Scientist: The target is an HTH arsR-type domain-containing protein: MDASQIATLFSMLSDPTRLQVLHALLYAPTGELCVCDLAAGLGRDDTTISHQLRVLRQHKVVAMRKVGRVVYYRLVDEHIRQLLCMGQDHIQEEHVSGGTLDREVLQ

The starting nanobody, numbered sequentially like the target, is: QVQLQESGGGLVQAGGSLRLSCAASGNTSSIYAMGWYRQAPGKEREFVAGILSYGFIYYADSVKGRFTISRDNAKNTVYLQMNSLKPEDTAVYYCAVLLRPTILGGTDADYWGQGTQVTVSS

Colleague: All structures and changes in binding here are predicted, not measured.

Scientist: Binder Phe56, in CDR2, rests against target Ala24, Leu33, Leu38, Gly41 and Leu42. I can only afford mutants that improve binding. Does Phe56 to Thr qualify?

Colleague: It doesn't; predicted binding falls sharply, and no reliable pose emerges. Threonine is probably too small and polar to cover that hydrophobic patch.

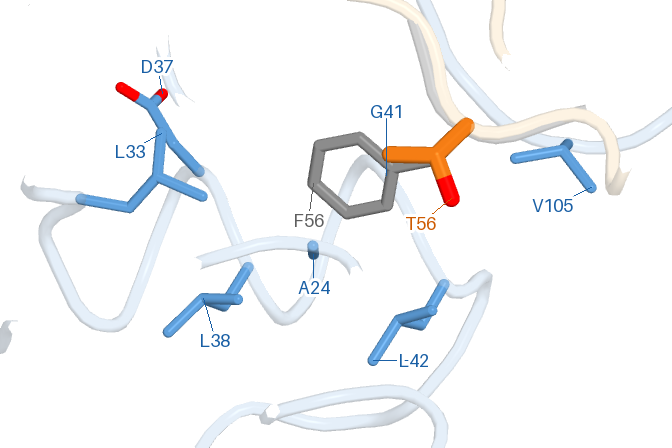
Phe56 to Thr overlaid on the earlier pose, with the old side chain gray, the new one orange, and target residues including Leu33, Leu38 and Leu42 blue. Only one of the repeated predictions is pictured each time, with dashes for its possible hydrogen bonds; the text counts only contacts that most of the models share.

Scientist: Leu52, also in CDR2, leans on target Tyr27. Assume Leu52 to Met is introduced. Is binding predicted to drop?

Colleague: Yes, it is, and the binder's placement becomes uncertain. Flexible methionine may fit the ring less snugly than branched leucine.

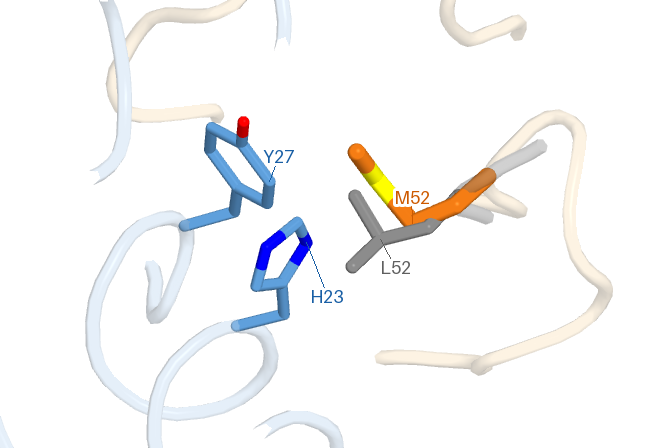
Leu52 to Met beside target His23 and Tyr27.

Scientist: In CDR2, Gly55 and Ile57 make no lasting contact, while Tyr58 hydrogen-bonds to the target's Ala24 backbone and lies against Ala24, Tyr27, Ala28, Pro29 and Leu33. After Gly55 to Tyr, Ile57 to Trp and Tyr58 to Val, how well does it bind?

Colleague: Less well, by prediction, with no dependable pose. Losing Tyr58's ring and hydroxyl is a plausible cause, but the three edits can't be separated.

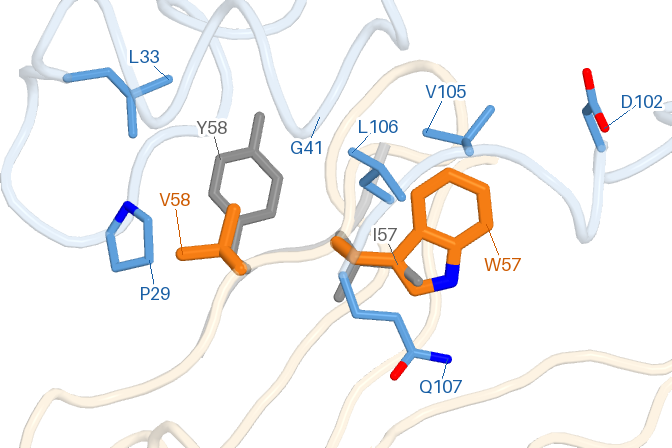
Tyr58 to Val and Ile57 to Trp overlaid on the earlier pose, near target Pro29, Leu33 and Gly41.

Scientist: CDR2's Tyr54 touches target His23 and hydrogen-bonds to the backbone of Gln20 and Ala24. Briefly: Tyr54 to Phe and binding?

Colleague: A predicted improvement, so this mutant becomes the reference that edits build on. Phe54 sits against target Gln20, His23 and Leu42. The hydroxyl's bonds may not have repaid the cost of taking it out of water.

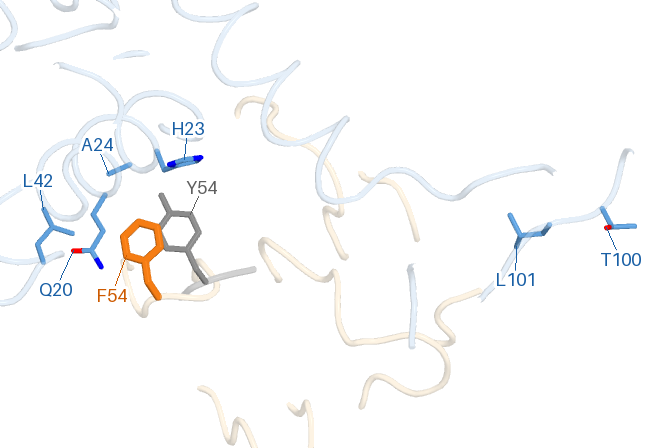
Tyr54 to Phe among target Gln20, His23, Ala24 and Leu42.

Scientist: Ser30, in CDR1, only grazes target Gln92. Is binding diminished in the Ser30 to Thr mutant?

Colleague: No, it's predicted to be about level, and the reference keeps serine. Threonine grazes Gln92 too, so its extra methyl seems to find nothing useful.

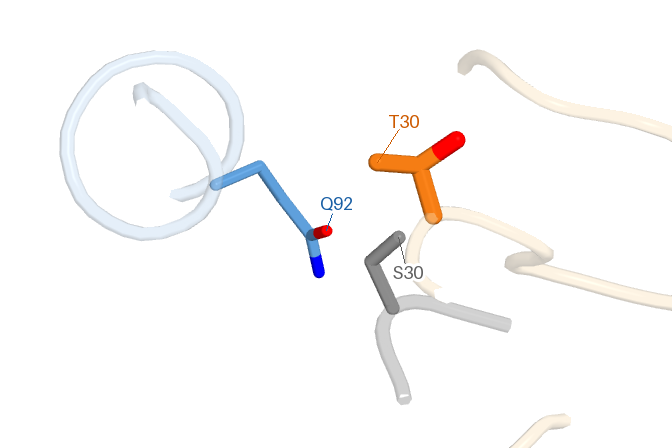
Ser30 to Thr beside target Gln92.

Scientist: CDR1's Asn27 has no persistent target contact. Does Asn27 to Ser qualify for my budget?

Colleague: It doesn't; computed binding is flat, so Asn27 stays. Serine doesn't engage the target either, which likely explains the indifference.

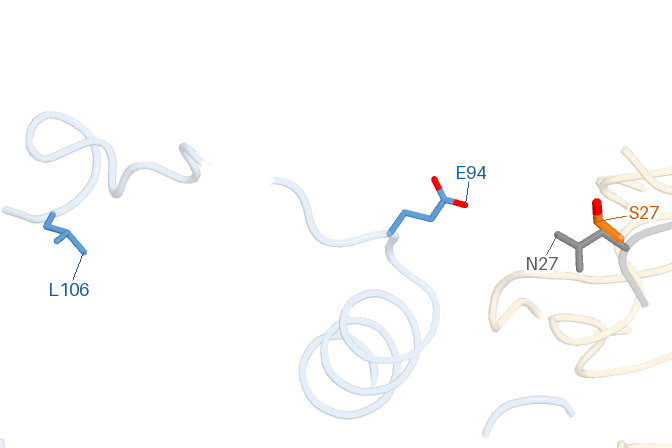
Asn27 to Ser with target Glu94 and Leu106.

Scientist: Binder Phe56 covers the target's leucine patch, Tyr58 lies by target Ala24 and Pro29, and CDR3's Leu98 meets target Tyr27. Assume Phe56 to Tyr, Tyr58 to Asp and Leu98 to Gly. Is binding predicted to drop?

Colleague: Yes, steeply, with no trustworthy pose. Together these edits probably strip away nonpolar surface while bringing a hydroxyl and a charge to hydrophobic ground.

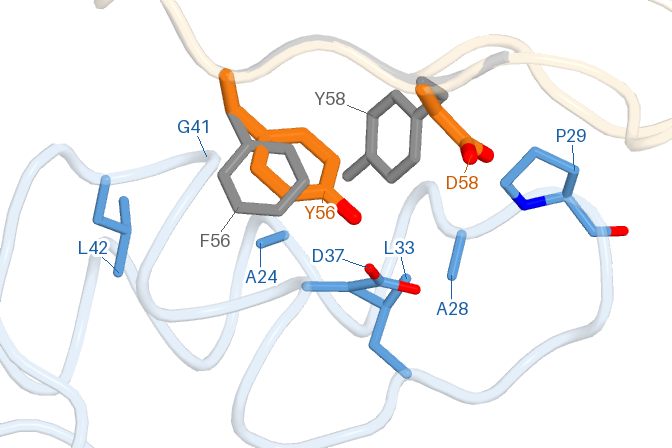
Phe56 to Tyr and Tyr58 to Asp overlaid on the earlier pose, near target Ala24, Pro29, Leu33 and Leu42.

Scientist: Back to binder Ser30, brushing target Gln92. After Ser30 to Asp, how well does it bind?

Colleague: About as well as before, by prediction, so the reference stands. Asp30 hydrogen-bonds to Gln92, but through its backbone, which needs no particular side chain.

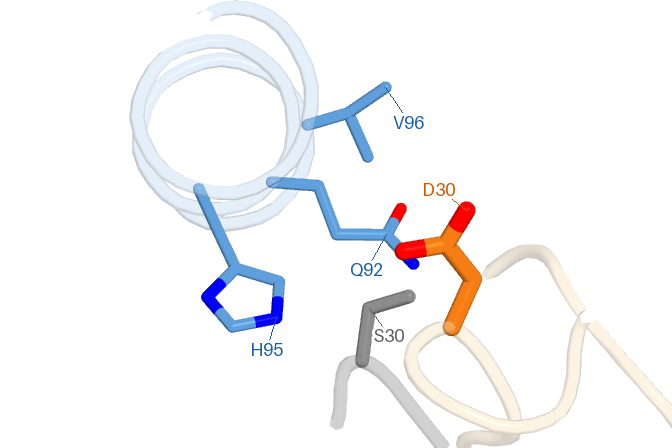
Ser30 to Asp near target Gln92, His95 and Val96.

Scientist: CDR1's Tyr32 lies against target His23, Tyr27 and Gln88. Briefly: Tyr32 to Asn and binding?

Colleague: It improves predicted binding and joins the reference. Asn32 still touches target Tyr27 and Gln88 and hydrogen-bonds to Gln88 and Gln92, while binder Gly105 gains a backbone bond with target Pro29. A compact amide may suit those glutamines better than a bulky ring.

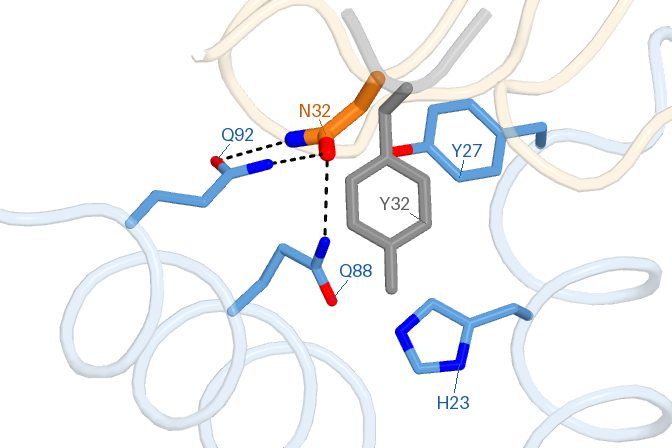
Tyr32 to Asn among target His23, Tyr27, Gln88 and Gln92.

Scientist: Ile103, in CDR3, skims target Leu26 through Pro29, Gly31 and Arg81. Is binding diminished with Ile103 to Arg?

Colleague: No, it's predicted to be enhanced, and this is the new reference. Arg103 settles against Gly31 in the target's loop, perhaps thanks to its reach. Yet it nears the like-charged target Arg74, and binder Leu104 and Gly105 lose their contacts with target Pro29, so the contacts don't fully explain the gain.

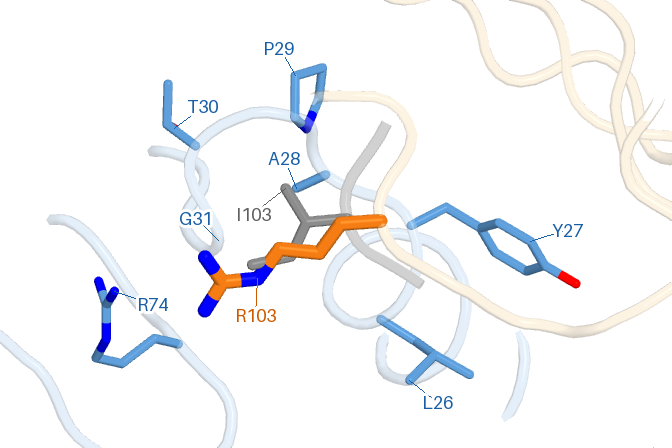
Ile103 to Arg by target Pro29, Thr30, Gly31 and Arg74.

Scientist: In CDR3, Leu98 meets target Tyr27, Val's prospective site Leu99 grazes target Gln92, and Pro101 rests on target Leu26, Tyr27, Cys85 and Gln88. Do Leu98 to Tyr, Leu99 to Val and Pro101 to Leu together merit my budget?

Colleague: They do; predicted binding rises, and all three enter the reference. Leu101 keeps proline's partners and adds target His23 and Leu84, while Tyr98 and Val99 make only glancing contact. Binder Arg103 gains target Ala28 and Pro29, though Asn32 leaves target Tyr27. Leucine may fill the space between the helices better, but no mutant isolates that edit.

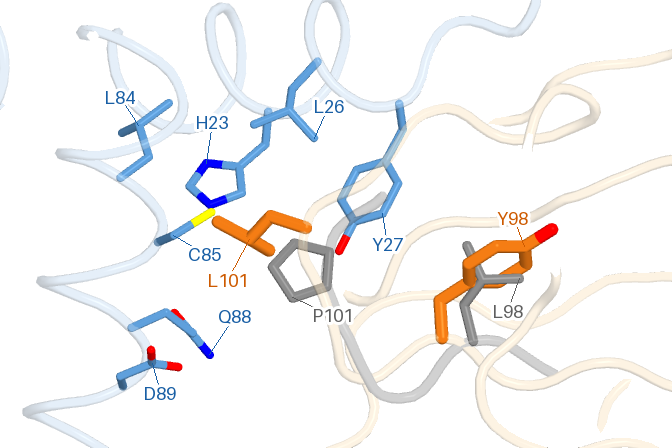
Pro101 to Leu and Leu98 to Tyr near target His23, Leu26, Tyr27, Leu84 and Cys85.

Scientist: Binder Tyr98, Val99 and Thr102 lightly touch the target at Tyr27, at Gln92, and at Leu26 and Tyr27, respectively. Assume Tyr98 to Asn, Val99 to Leu and Thr102 to Ile. Is binding predicted to drop?

Colleague: Yes, it is. Asn98 and Leu99 skim target Tyr27, Ile102 makes no lasting contact, and binder Asn32 regains Tyr27. These small shifts offer no clear explanation.

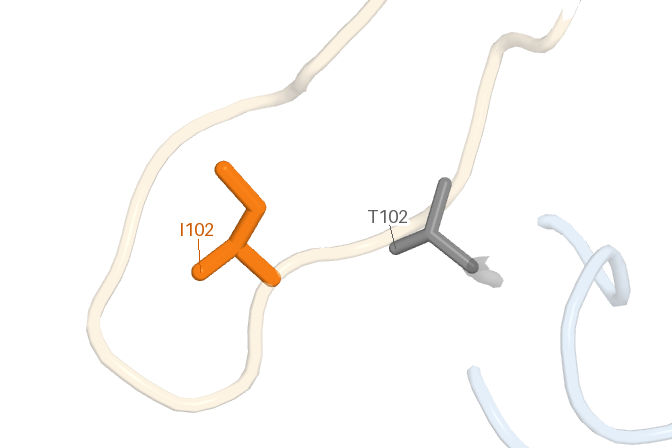
Thr102 to Ile, with the old binder overlaid on the new pose and no target residue close enough to draw.

Scientist: Binder Arg103 now lies along target Ala28 through Gly31, near Arg74. After Arg103 to Leu, how well does it bind?

Colleague: Far less well, by prediction. Leu103 leaves the loop and merely brushes target Arg81 and Gln82, although binder Asn32 and Tyr98 gain packing on target Gln88 and Tyr27. Since isoleucine also trails arginine, length or a polar tip seems to matter here.

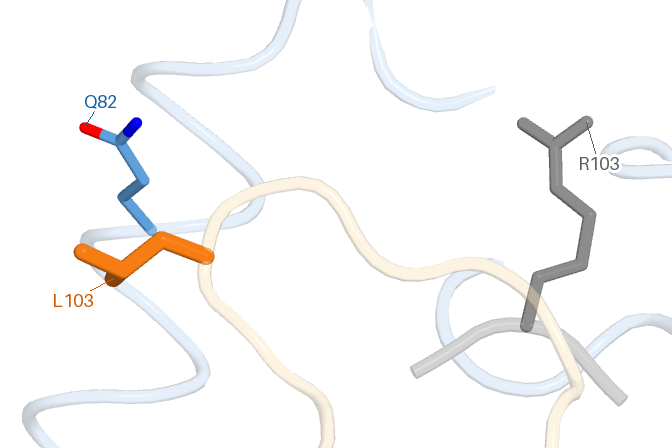
Arg103 to Leu near target Gln82, with the old binder overlaid on the new pose.

Scientist: Binder Leu101 nestles among target His23, Leu26, Tyr27, Leu84, Cys85 and Gln88. Is binding diminished in the Leu101 to Phe mutant?

Colleague: Yes, predicted binding is diminished. Phe101 keeps those partners and adds a backbone hydrogen bond to target Arg81, but binder Arg103 loses target Ala28 and Pro29. The larger ring may push CDR3 out of position.

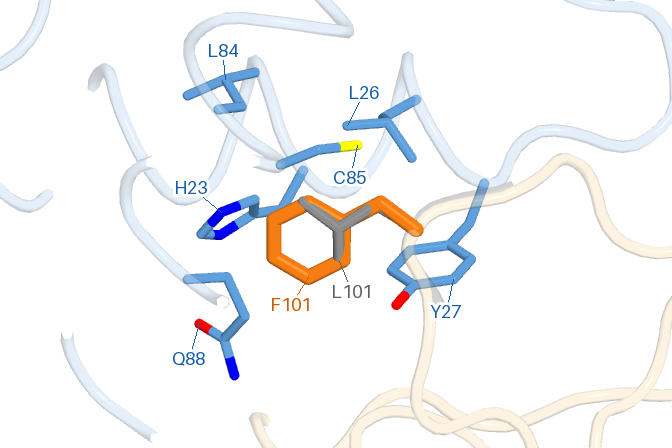
Leu101 to Phe among target His23, Leu26, Tyr27, Leu84, Cys85 and Gln88.

Scientist: Binder Ser30's backbone now bonds to target Gln92, Leu52 meets target Tyr27, and Phe54 covers target Gln20, His23 and Leu42. Does Ser30 to His with Leu52 to Ser and Phe54 to Val qualify for my budget?

Colleague: It doesn't; predicted binding drops greatly, and the pose is unresolved. Shrinking two hydrophobic CDR2 side chains is the likely cause, though each edit's share is unknown.

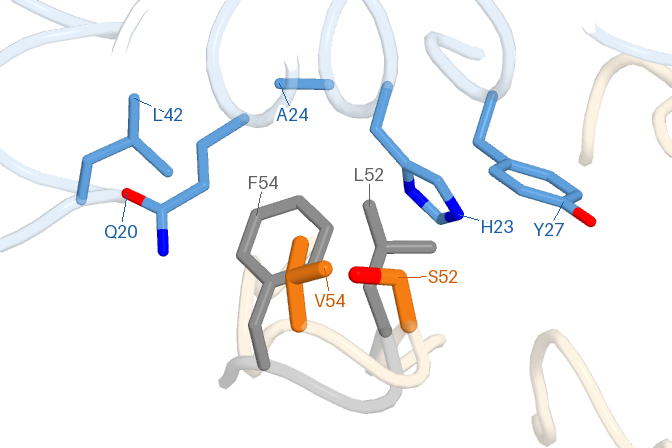
Phe54 to Val and Leu52 to Ser near target Gln20, His23, Tyr27 and Leu42.

Scientist: Binder Phe56 still covers target Ala24, Leu33, Leu38, Gly41 and Leu42. Briefly: Phe56 to Gln and binding?

Colleague: It impairs predicted binding. Gln56 keeps only target Ala24 and hydrogen-bonds to the target's Asp37 backbone, which apparently can't replace the ring's packing.

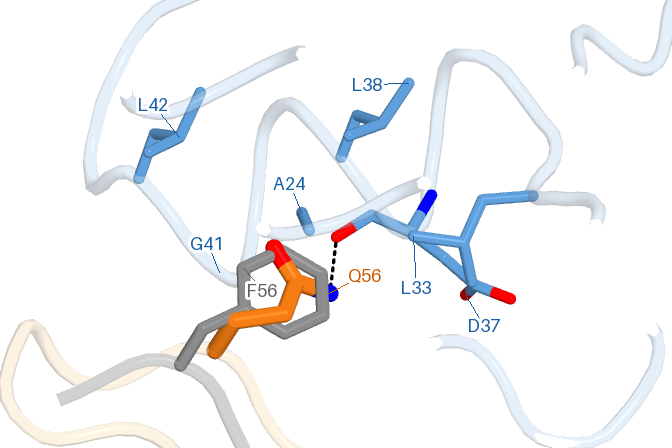
Phe56 to Gln among target Ala24, Leu33, Asp37, Leu38 and Leu42.

Scientist: Which design is best overall?

Colleague: The reference carrying Tyr32 to Asn, Tyr54 to Phe, Leu98 to Tyr, Leu99 to Val, Pro101 to Leu and Ile103 to Arg. It has a confidently modelled interface and is predicted to bind far better than the start: QVQLQESGGGLVQAGGSLRLSCAASGNTSSINAMGWYRQAPGKEREFVAGILSFGFIYYADSVKGRFTISRDNAKNTVYLQMNSLKPEDTAVYYCAVYVRLTRLGGTDADYWGQGTQVTVSS

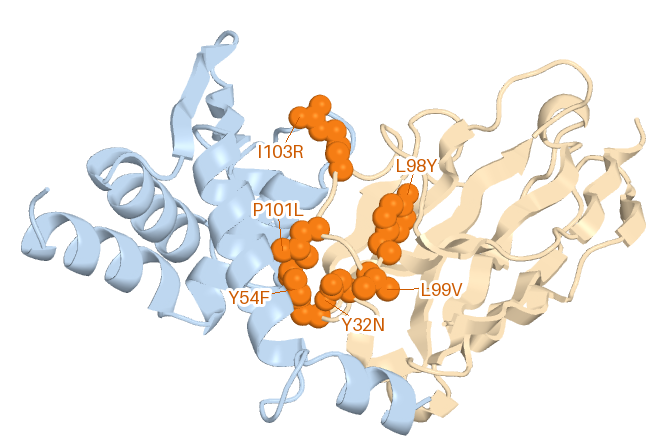
The final complex, with the target pale blue, the binder pale orange and the changed side chains as orange spheres.

Scientist: What does this target want from a binder?

Colleague: The predictions favor a hydrophobic CDR2, with Phe56 on the target's leucine patch, Phe54 by target His23 and Leu42, Leu52 on target Tyr27, and Tyr58 bonded to the target's Ala24 backbone. In CDR3 they favor a medium aliphatic residue, Leu101, between the helices, the long Arg103 along the target's loop, and backbone bonds from Arg100 and Leu104 to target Tyr27. In CDR1, a small amide at 32 suits target Gln88, while the single edits at binder positions 27 and 30 change little.

They argue against threonine or glutamine at 56, methionine at 52, phenylalanine at 101 and branched hydrophobic residues at 103. Shrinking 52, 54 or 58 also looks unfavorable, though that evidence comes only from combined edits. An extra hydrogen bond is not expected to help when it costs good packing.